# Designing an antibody Fv against HypC

This site on HypC, a bacterial hydrogenase assembly protein, poses a problem of mixed chemistry. Aliphatic and aromatic side chains lie beside a histidine, exposed backbone groups and the N-terminus. A binder has to cover the nonpolar surface while finding partners for any polar groups it shields from water.

Target sequence: MCLAYPGKIKKIKGDKAMVDFSGIVKEVNISLAKVKAGDYVIVHAGFAIQKMTKEDAWAAIDLFAKN

Starting Fv: VH: QVQLVQSGAEVKKPGSSVKVSCKASGGNFYFSEVGWVRQAPGQGLEWVGSVLPILDKTNYARKFQGRVTITADKSSNIAYMELTSLRFEDTAVYYCARYELTPPASSSGFDSVEIGVWGQGTTVTVSS VL: QSALTQPPSASGSPGQSVTISCTGTYNDVRYSLPISWYQQHAGKVPKLMIFEVSKRPSGVPDRFSGSKSGNTASLTVSGLQAEDEADYYCSSYDIKDLNTVFGGGTKLTVL

Modelled complex:
Amino acid sequence: MCLAYPGKIKKIKGDKAMVDFSGIVKEVNISLAKVKAGDYVIVHAGFAIQKMTKEDAWAAIDLFAKN
Amino acid sequence: QVQLVQSGAEVKKPGSSVKVSCKASGGNFYFSEVGWVRQAPGQGLEWVGSVLPILDKTNYARKFQGRVTITADKSSNIAYMELTSLRFEDTAVYYCARYELTPPASSSGFDSVEIGVWGQGTTVTVSS
Amino acid sequence: QSALTQPPSASGSPGQSVTISCTGTYNDVRYSLPISWYQQHAGKVPKLMIFEVSKRPSGVPDRFSGSKSGNTASLTVSGLQAEDEADYYCSSYDIKDLNTVFGGGTKLTVL
């Protein structure tokens, strides 16, 4: 599987970060993107690949929940 | 219950272009990478490129760079692959395929990338 | 540039086991995702048989198994049946370059 799905960076440790996916927290590799705590990111295949705005992240989360 | 339905067969002349469509039914089109894979007669599977609709992000195999354009229409759930400057060796079956599985916010969480759903294929024949 | 190398053919008699190899050359193994395997019967679309090296999708019989040692993944088909005659492809995804790689394919013949 891999969907590209938004999450919020919680805390960073080296090239990894804990990312919150609507209440589920997972470790994500951040070596491909420049990010800081509080940023919203698209996660694909366990990697943060691009930042996104909070507004766009929540629009995508809301769209997915309707499915 | 995701299905990918492709447009019909095409016969084209060298130097022309073809645009193949791939309509996805079922949810998650916006969140799923759609890949394009071709297979020439008697040959193996060859990745052409992909689009990730949520970011409008595309990537193309080096061999096709400059000749292929892959797009996604998020309102209709249709992905397209257009190949230009057609040559005889572009004769192949062209598949769209979708990376499938659950997002991290579900019970299964993150997983590897794989192609789980394939369209029926579109035969493109380049003939003079 | 990543590449996946498979033998062009493999064969076995009904009831035997056959193993197909897939050896990878990777630019950076940190960004190369686990191997998947696809089965393709003549004239049909490919079907996912194995993902994440060794996991089977629902509906794939357990006589199909996958394993890995170093840079070589293996697909083993046990209890070989006539219907297993098909082409088999390994595949990997590179998250840094956002590309998919297929092996050249292995034609499995049931004798």
């Amino acid at each position: 599987m891999c969907l590209a799905y938004p999450g919020k960076i919680k805390k960073i440790k080296g090239d990894k970060a804990m990312v919150d996916f609507s209440g589920i927290v997972k470790e994500v590799n951040i070596s491909l993107a420049k990010v800081k705590a509080g940023d919203y990111v698209i996660v694909h295949a366990g990697f943060a690949i691009q930042k996104m705005t909070k507004e766009d992240a929540w629009a995508a989360i809301d769209l997915f929940a309707k499915n | 219950q995701v299905q990918l339905v492709q447009s019909g067969a095409e016969v084209k002349k060298p130097g022309s272009s073809v645009k193949v469509s791939c309509k996805a039914s079922g949810g998650n089109f916006y969140f799923s990478e759609v890949g394009w894979v071709r297979q020439a007669p008697g040959q193996g599977l060859e990745w052409v490129g992909s689009v990730l609709p949520i970011l409008d992000k595309t990537n193309y195999a080096r061999k096709f760079q400059g000749r292929v354009t892959i797009t996604a229409d998020k309102s209709s759930n249709i992905a397209y692959m257009e190949l230009t400057s057609l040559r005889f060796e572009d004769t192949a079956v062209y598949y769209c395929a979708r990376y499938e599985l659950t997002p991290p916010a579900s019970s299964s969480g993150f997983d590897s990338v794989e192609i789980g759903v394939w369209g029926q294929g579109t035969t493109v024949t380049v003939s003079s | 540039q990543s590449a996946l190398t498979q033998p062009p053919s493999a064969s076995g008699s009904p009831g035997q086991s056959v193993t197909i190899s897939c050896t990878g050359t990777y630019n950076d193994v940190r960004y190369s995702l686990p191997i998947s395997w696809y089965q393709q019967h003549a004239g049909k679309v490919p079907k996912l048989m194995i993902f994440e090296v060794s996991k089977r999708p629902s509906g794939v019989p357990d006589r199909f198994s996958g394993s890995k040692s170093g840079n070589t993944a293996s697909l083993t088909v046990s209890g070989l049946q006539a219907e297993d005659e098909a082409d088999y492809y390994c595949s990997s995804y590179d998250i840094k370059d956002l590309n998919t790689v297929f092996g050249g394919g292995t034609k499995l013949t049931v004798l």

All structures and effects on binding described here are computational predictions, not measurements. Binder residues carry the label VH or VL and are numbered sequentially along each chain, while unlabelled residues belong to HypC. Each round alters the template, meaning the best design so far.

## The target's strands and N-terminus

Q: Round 1 combines VH L55R and VL L98A. VH L55, in CDR-H2, rests against I42 and Q50, while VL L98 grazes H44. Is the variant predicted to be affinity-enhancing, affinity-reducing or neutral?

A: Strongly affinity-reducing in the prediction, so the starting design remains the template. The variant cannot be placed reliably on HypC. Putting a charge against nonpolar I42 is a plausible cause, although the VL substitution may contribute.

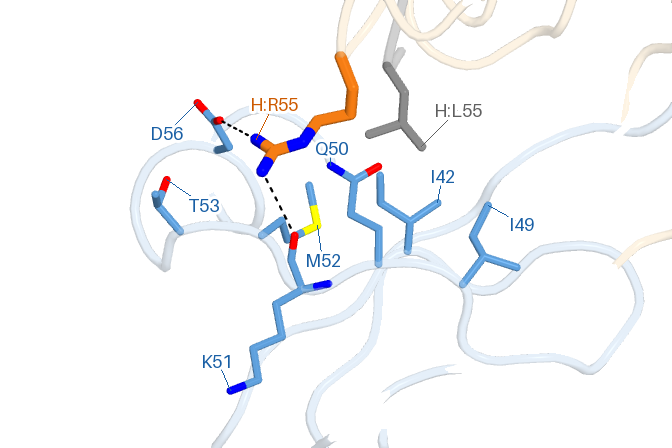
VH L55R is shown near I42, I49, Q50 and D56, with the old side chain gray, the new one orange and target residues blue. In every panel, a dashed line is a polar contact in that particular model; only those that persist from model to model count as bonds in the text.

Q: Round 2 makes VH L55F, S106Y and D111M. VH L55 contacts I42 and Q50, VH S106 has no lasting partner, and VH D111 brushes M1, C2 and A45. How does this affect recognition of HypC?

A: Predicted recognition suffers greatly, and the template stays. No dependable bound structure emerges to show why. Both variants that replace VH L55 fare badly, suggesting that leucine suits this strand surface, but neither tests it alone.

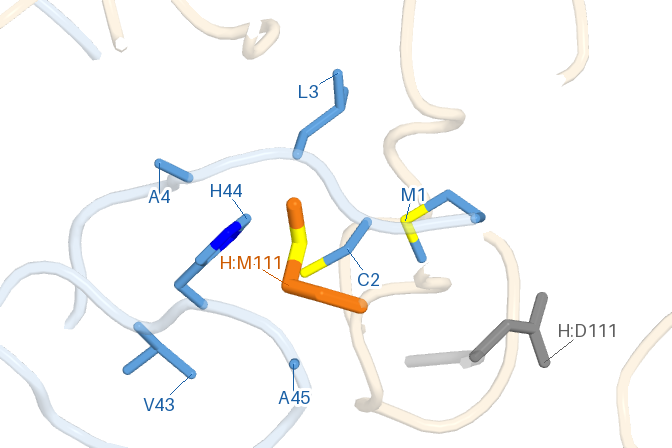
VH D111M is laid onto the earlier design's pose near M1, C2, H44 and A45.

Q: Round 3 tries VH V113D in CDR-H3, where the valine nestles against C2 and A45. Is the variant expected to bind less well than the template?

A: Yes, it is predicted to bind far less well and is dropped. Its position on HypC is too uncertain to assign contacts. Aspartate probably pays a high price for shedding water at a spot that offers little to offset its charge.

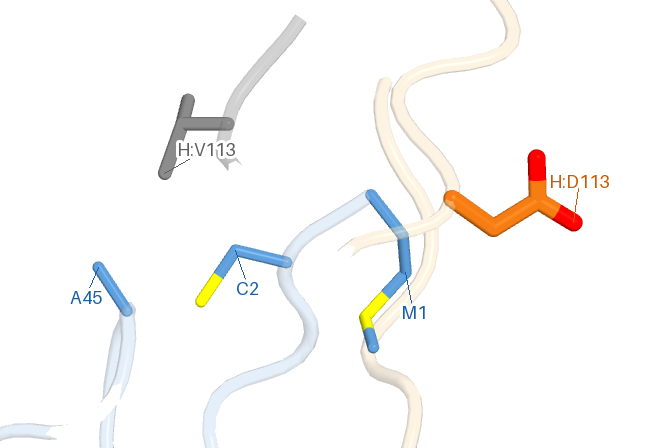
VH V113D is laid onto the earlier design's pose beside M1, C2 and A45.

## The target's helix and the region around H44

Q: Round 4 brings VH Y30W, F31D and Y99P. VH Y30 touches L63, and VH Y99 skims C2. VH F31 sits among L3, Y5, A60, L63 and F64, with a backbone-to-backbone hydrogen bond to A4. Would you classify the variant as affinity-enhancing, affinity-reducing or neutral?

A: Affinity-reducing, as computed, so the template is unchanged. VH W30 still meets L63, but VH D31 retains only F64 and the backbone bond. The binder shifts, bringing VH P99 against M1, C2 and L3. VH E33 loses its hydrogen bond to H44, and VH I54 and L55 leave I42. Removing the ring from a nonpolar cluster is a likely cost, though proline may also reshape CDR-H3.

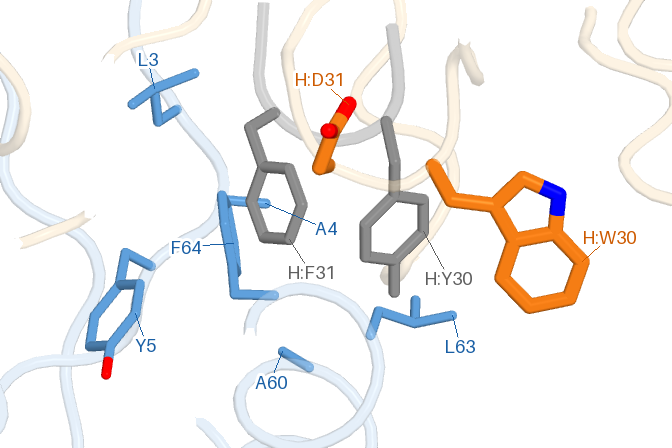
VH F31D and Y30W are shown with L3, A4, Y5, A60, L63 and F64.

Q: Round 5 pairs VH S106D with VL Y93L. The serine has no regular contact, whereas the tyrosine lies against H44 and hydrogen-bonds to it. What happens to recognition?

A: Modelled recognition suffers badly, and the pair is discarded. There is no trustworthy pose to inspect. Leucine's side chain cannot supply the hydrogen bond to H44, which may explain the result, but the added charge in VH cannot be ruled out.

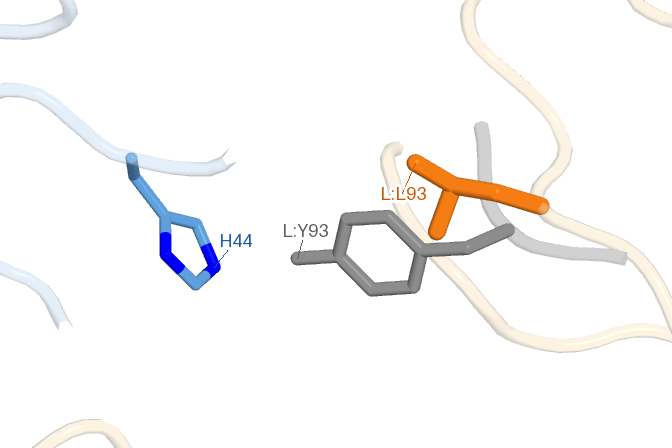
VL Y93L is laid onto the earlier design's pose next to H44.

Q: Round 6 tests VH L101E, replacing a CDR-H3 leucine that leans on M1. Does the modelled variant bind less well than the template?

A: No, it is predicted to bind better, and it becomes the template. VH E101 lies against L3 instead of M1. Glutamate's methylene groups can meet nonpolar surface while its tip stays hydrated, but this change of partner does not clearly explain the gain.

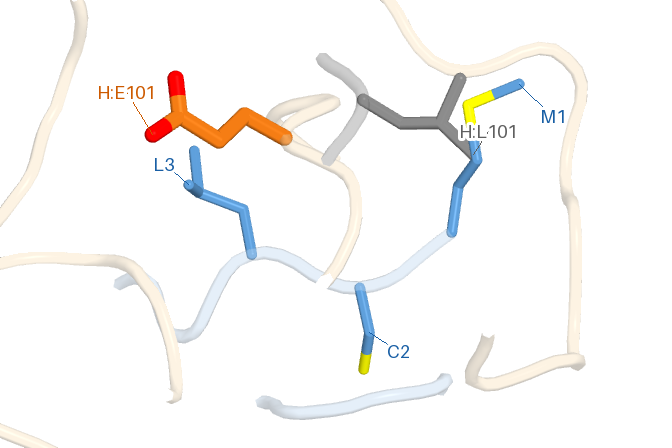
VH L101E is shown beside M1, C2 and L3.

Q: Round 7 makes VL I95F in CDR-L3. The isoleucine fits among L32, H44, A45, F47 and I49. Should this enhance affinity, reduce it or leave it alone?

A: It reduces predicted affinity sharply and is not kept. VL F95 reaches only A45 and F47. VH L52 gains contact with H44, but VL Y31 loses its hydrogen bond to S31. Both side chains are hydrophobic, so shape is the likely issue: a flat ring seems unable to follow the surface that branched isoleucine fits.

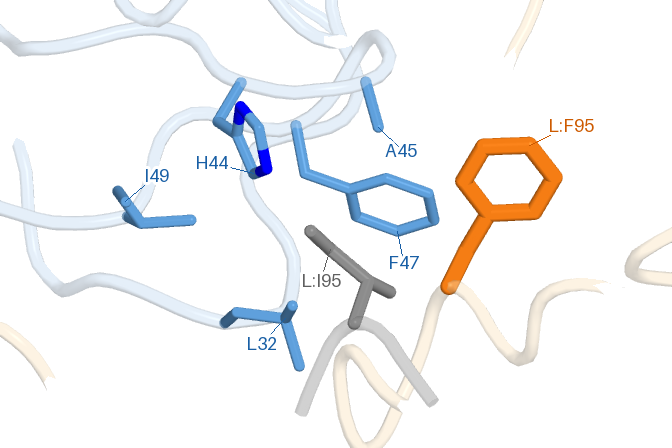
VL I95F is shown among L32, H44, A45, F47 and I49.

Q: Round 8 combines VH N28R, D111F and E114Y. In the template, VH N28 touches F64 and hydrogen-bonds to N67, VH D111 grazes A45, and VH E114 just reaches M1. How does recognition respond?

A: Predicted recognition improves, and all three substitutions enter the template. VH R28 lies along L3, F64 and N67 and hydrogen-bonds to the backbone of F64 and N67. VH F111 covers A45 and G46, while VH Y114 finds no consistent partner. Small loop residues leave room for a ring to approach, and arginine has a long reach, so either could help; this round cannot apportion the credit.

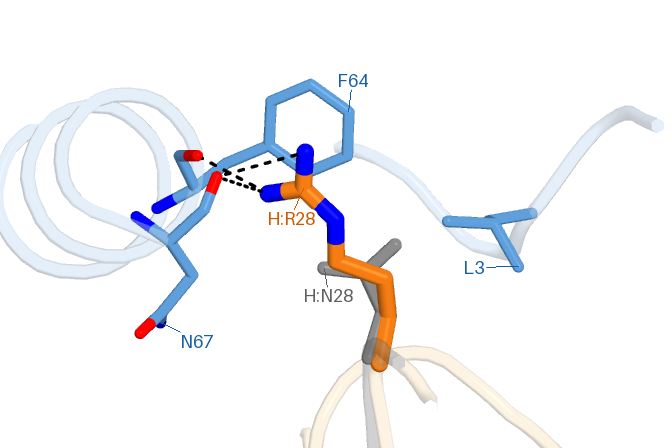
VH N28R is shown with L3, F64 and N67.

## CDR-H3 and its neighbouring loops

Q: Round 9 makes VH R98K, VH E101D and VL Y31F. VH R98 brushes L3. VH E101 now contacts C2, L3 and A45 and hydrogen-bonds to H44 and the A45 backbone. VL Y31 hydrogen-bonds to S31 and touches L32 and F47. Is the variant expected to bind less well than the template?

A: Yes, predicted binding is weaker, and the template holds. VH K98 has no stable contact, VH D101 keeps only L3, and VL F31 retains its nonpolar neighbours without the bond to S31. Other contacts rearrange, with VH F111 losing A45. Even conservative substitutions can remove reach or a hydroxyl, and these losses may add up.

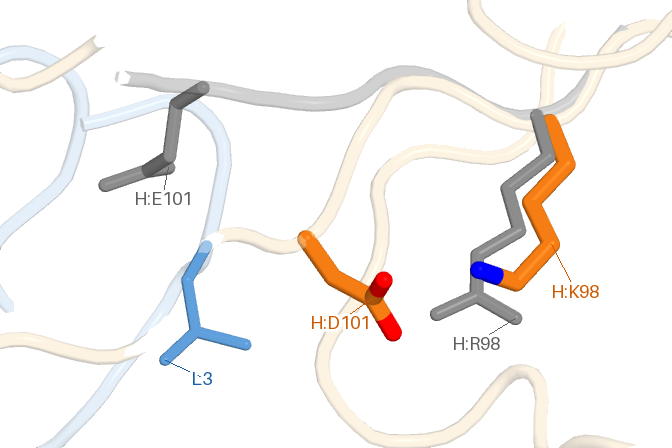
VH E101D and R98K are shown near L3, with the old binder laid onto the new pose.

Q: Round 10 tries VH E100Y, E101M and F111M. VH E100 has no settled contact, VH E101 meets C2, L3 and A45 with hydrogen bonds to H44 and A45, and VH F111 covers A45 and G46. Is the variant affinity-enhancing, affinity-reducing or neutral?

A: Affinity-reducing by prediction, so it is set aside. VH Y100 reaches M1, VH M101 touches C2, L3, H44 and A45, and VH M111 meets C2 and A45. The lost hydrogen bonds, the lost ring over G46 or methionine's flexibility could each outweigh the new contacts.

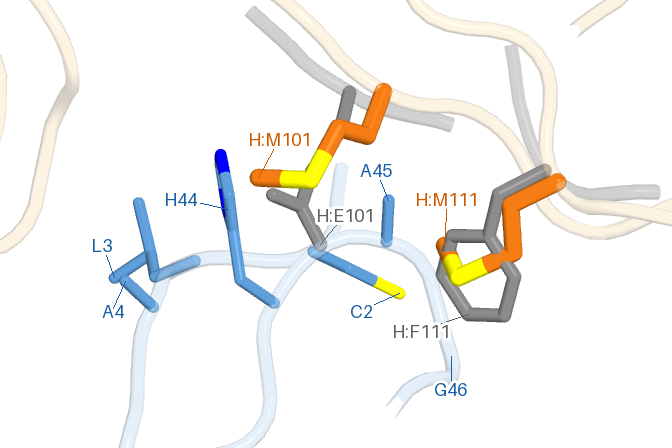
VH E101M and F111M are shown with C2, L3, H44, A45 and G46.

Q: Round 11 combines VH L52G, VH I54V and VL L33F. VH L52 rests on A4, VH I54 rests on I42, and VL L33 skims A45. What is the effect on recognition?

A: Computed recognition suffers severely, and nothing is carried forward. None of the new residues holds a steady contact, and the binder shifts. VH P53 gains H44, but VH R28 loses L3, VH F31 loses Y5, and VL Y31 loses its bond to S31. Shrinking the CDR-H2 side chains may remove support for the wider interface, though the bulkier VL residue could also disturb it.

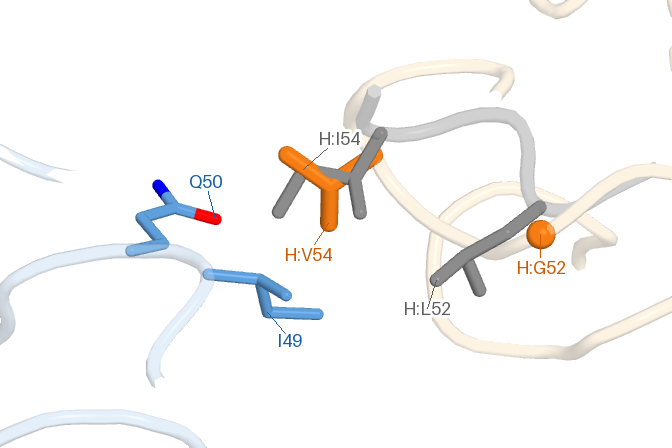
VH I54V and L52G are shown near I49 and Q50, with the old binder laid onto the new pose.

Q: Round 12 restores two starting residues through VH R28N and E101L. VH R28 contacts L3, F64 and N67, bonding to the target backbone. VH E101 contacts C2, L3 and A45, bonding to H44 and A45. Does the modelled variant bind less well than the template?

A: No, it is predicted to bind better and becomes the template. VH N28 keeps only L3, VH L101 fits against C2, L3, H44 and A45, and VH I54 gains A60. Hydrogen bonds may not repay the cost of burying charged groups here. The contrast with round 6 could reflect context, since the leucine then touched only M1, but the two reversions are not tested separately.

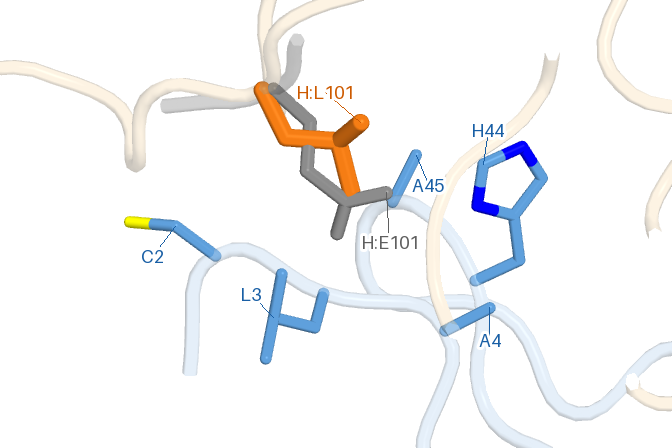
VH E101L is shown among C2, L3, A4, H44 and A45.

Q: Round 13 makes VH F111Y, adding a hydroxyl to the ring over A45 and G46. How would you classify its effect on affinity?

A: Neutral in the prediction, so the template keeps phenylalanine. VH Y111 preserves the ring contacts and adds a hydrogen bond to the M1 backbone. That bond probably just replaces comparable ones with water.

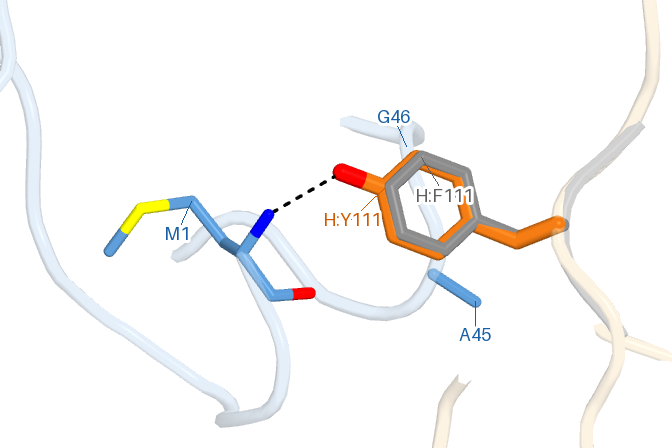
VH F111Y is shown with M1, A45 and G46.

Q: Round 14 pairs VH L52I with VH L101E. VH L52 touches A4, and VH L101 touches C2, L3, H44 and A45. How well does the variant recognise HypC?

A: Predicted recognition suffers, and both leucines stay. VH I52 only grazes A4, H44 and I49. VH E101 contacts C2 and hydrogen-bonds to H44 and the A45 backbone, but loses L3. As in round 12, leucine seems to suit this template better than glutamate, although looser packing at VH position 52 could also be responsible.

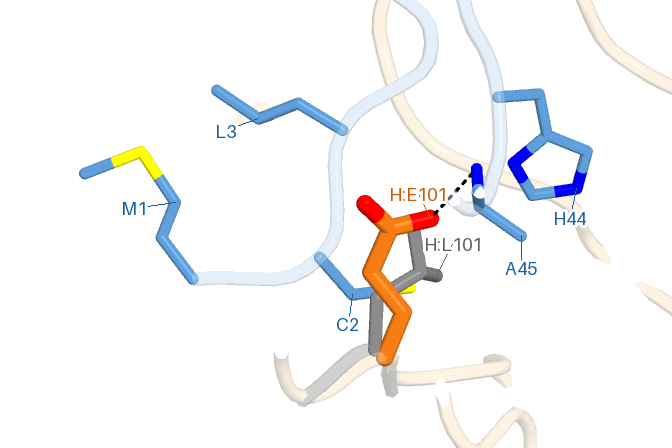
VH L101E is shown with M1, C2, L3, H44 and A45.

Q: Round 15 tests VH V34I, at a CDR-H1 position with no persistent target contact. Is the variant expected to bind less well than the template?

A: No, it is predicted to bind about as well, and the template is retained. VH I34 also stays clear of HypC, while VH N28 picks up F64. The extra carbon is apparently accommodated with little consequence.

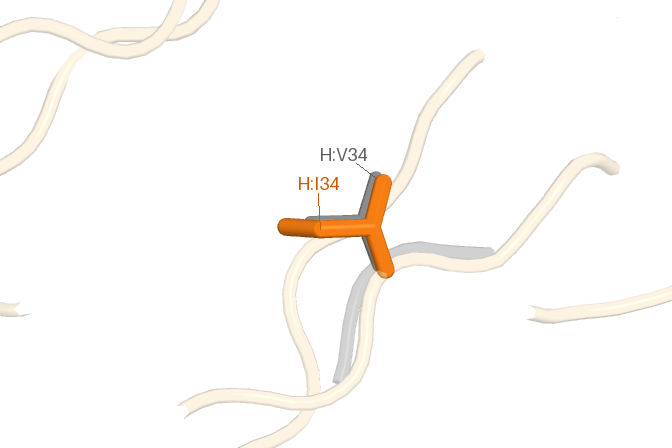
VH V34I is shown with no target residue close enough to draw.

## The interface as a whole

The best design overall comes from round 12: VH: QVQLVQSGAEVKKPGSSVKVSCKASGGNFYFSEVGWVRQAPGQGLEWVGSVLPILDKTNYARKFQGRVTITADKSSNIAYMELTSLRFEDTAVYYCARYELTPPASSSGFFSVYIGVWGQGTTVTVSS VL: QSALTQPPSASGSPGQSVTISCTGTYNDVRYSLPISWYQQHAGKVPKLMIFEVSKRPSGVPDRFSGSKSGNTASLTVSGLQAEDEADYYCSSYDIKDLNTVFGGGTKLTVL

Its interface is modelled with confidence, and its predicted binding is far better than that of the starting Fv. Because VH positions 28 and 101 have reverted, only VH D111F and E114Y distinguish the two. The ring over A45 and G46 is the most visible explanation, but the pair also removes two negative charges, and neither substitution is tested alone.

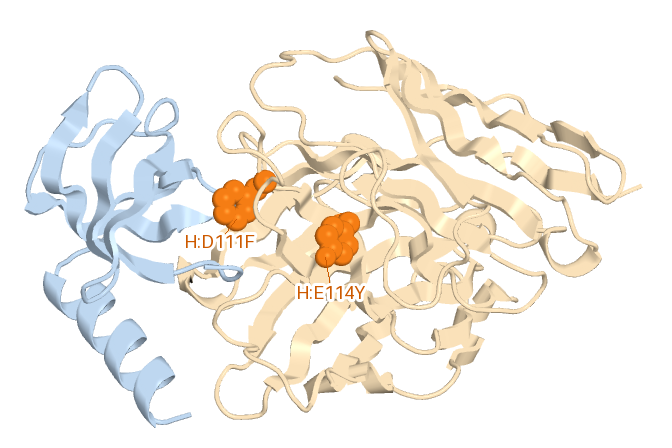
The final complex is shown with HypC pale blue, the binder pale orange and side chains that differ from the start as orange spheres.

The predictions favor closely fitted nonpolar side chains across this site. Aromatic rings suit VH position 31, among L3, Y5, A60 and F64, and VH position 111, where phenylalanine and tyrosine serve about equally. Branched aliphatic residues appear to suit VH 52, 54 and 55 along A4 and the strands, VH 113, and VL 95 beside F47 and I49. The preference at VH 101 seems to depend on its surroundings, with leucine in the best design. Polar anchors accompany this packing: VH E33 and VL Y93 hydrogen-bond to H44, and VL Y31 to S31.

The clearest things to avoid, from single substitutions, are aspartate at VH 113 and phenylalanine at VL 95. With less certainty, the predictions also disfavor resizing the CDR-H2 side chains, removing the VH F31 ring or giving up the VL tyrosine hydroxyls. They favor preserving a snug nonpolar fit over adding hydrogen bonds for their own sake.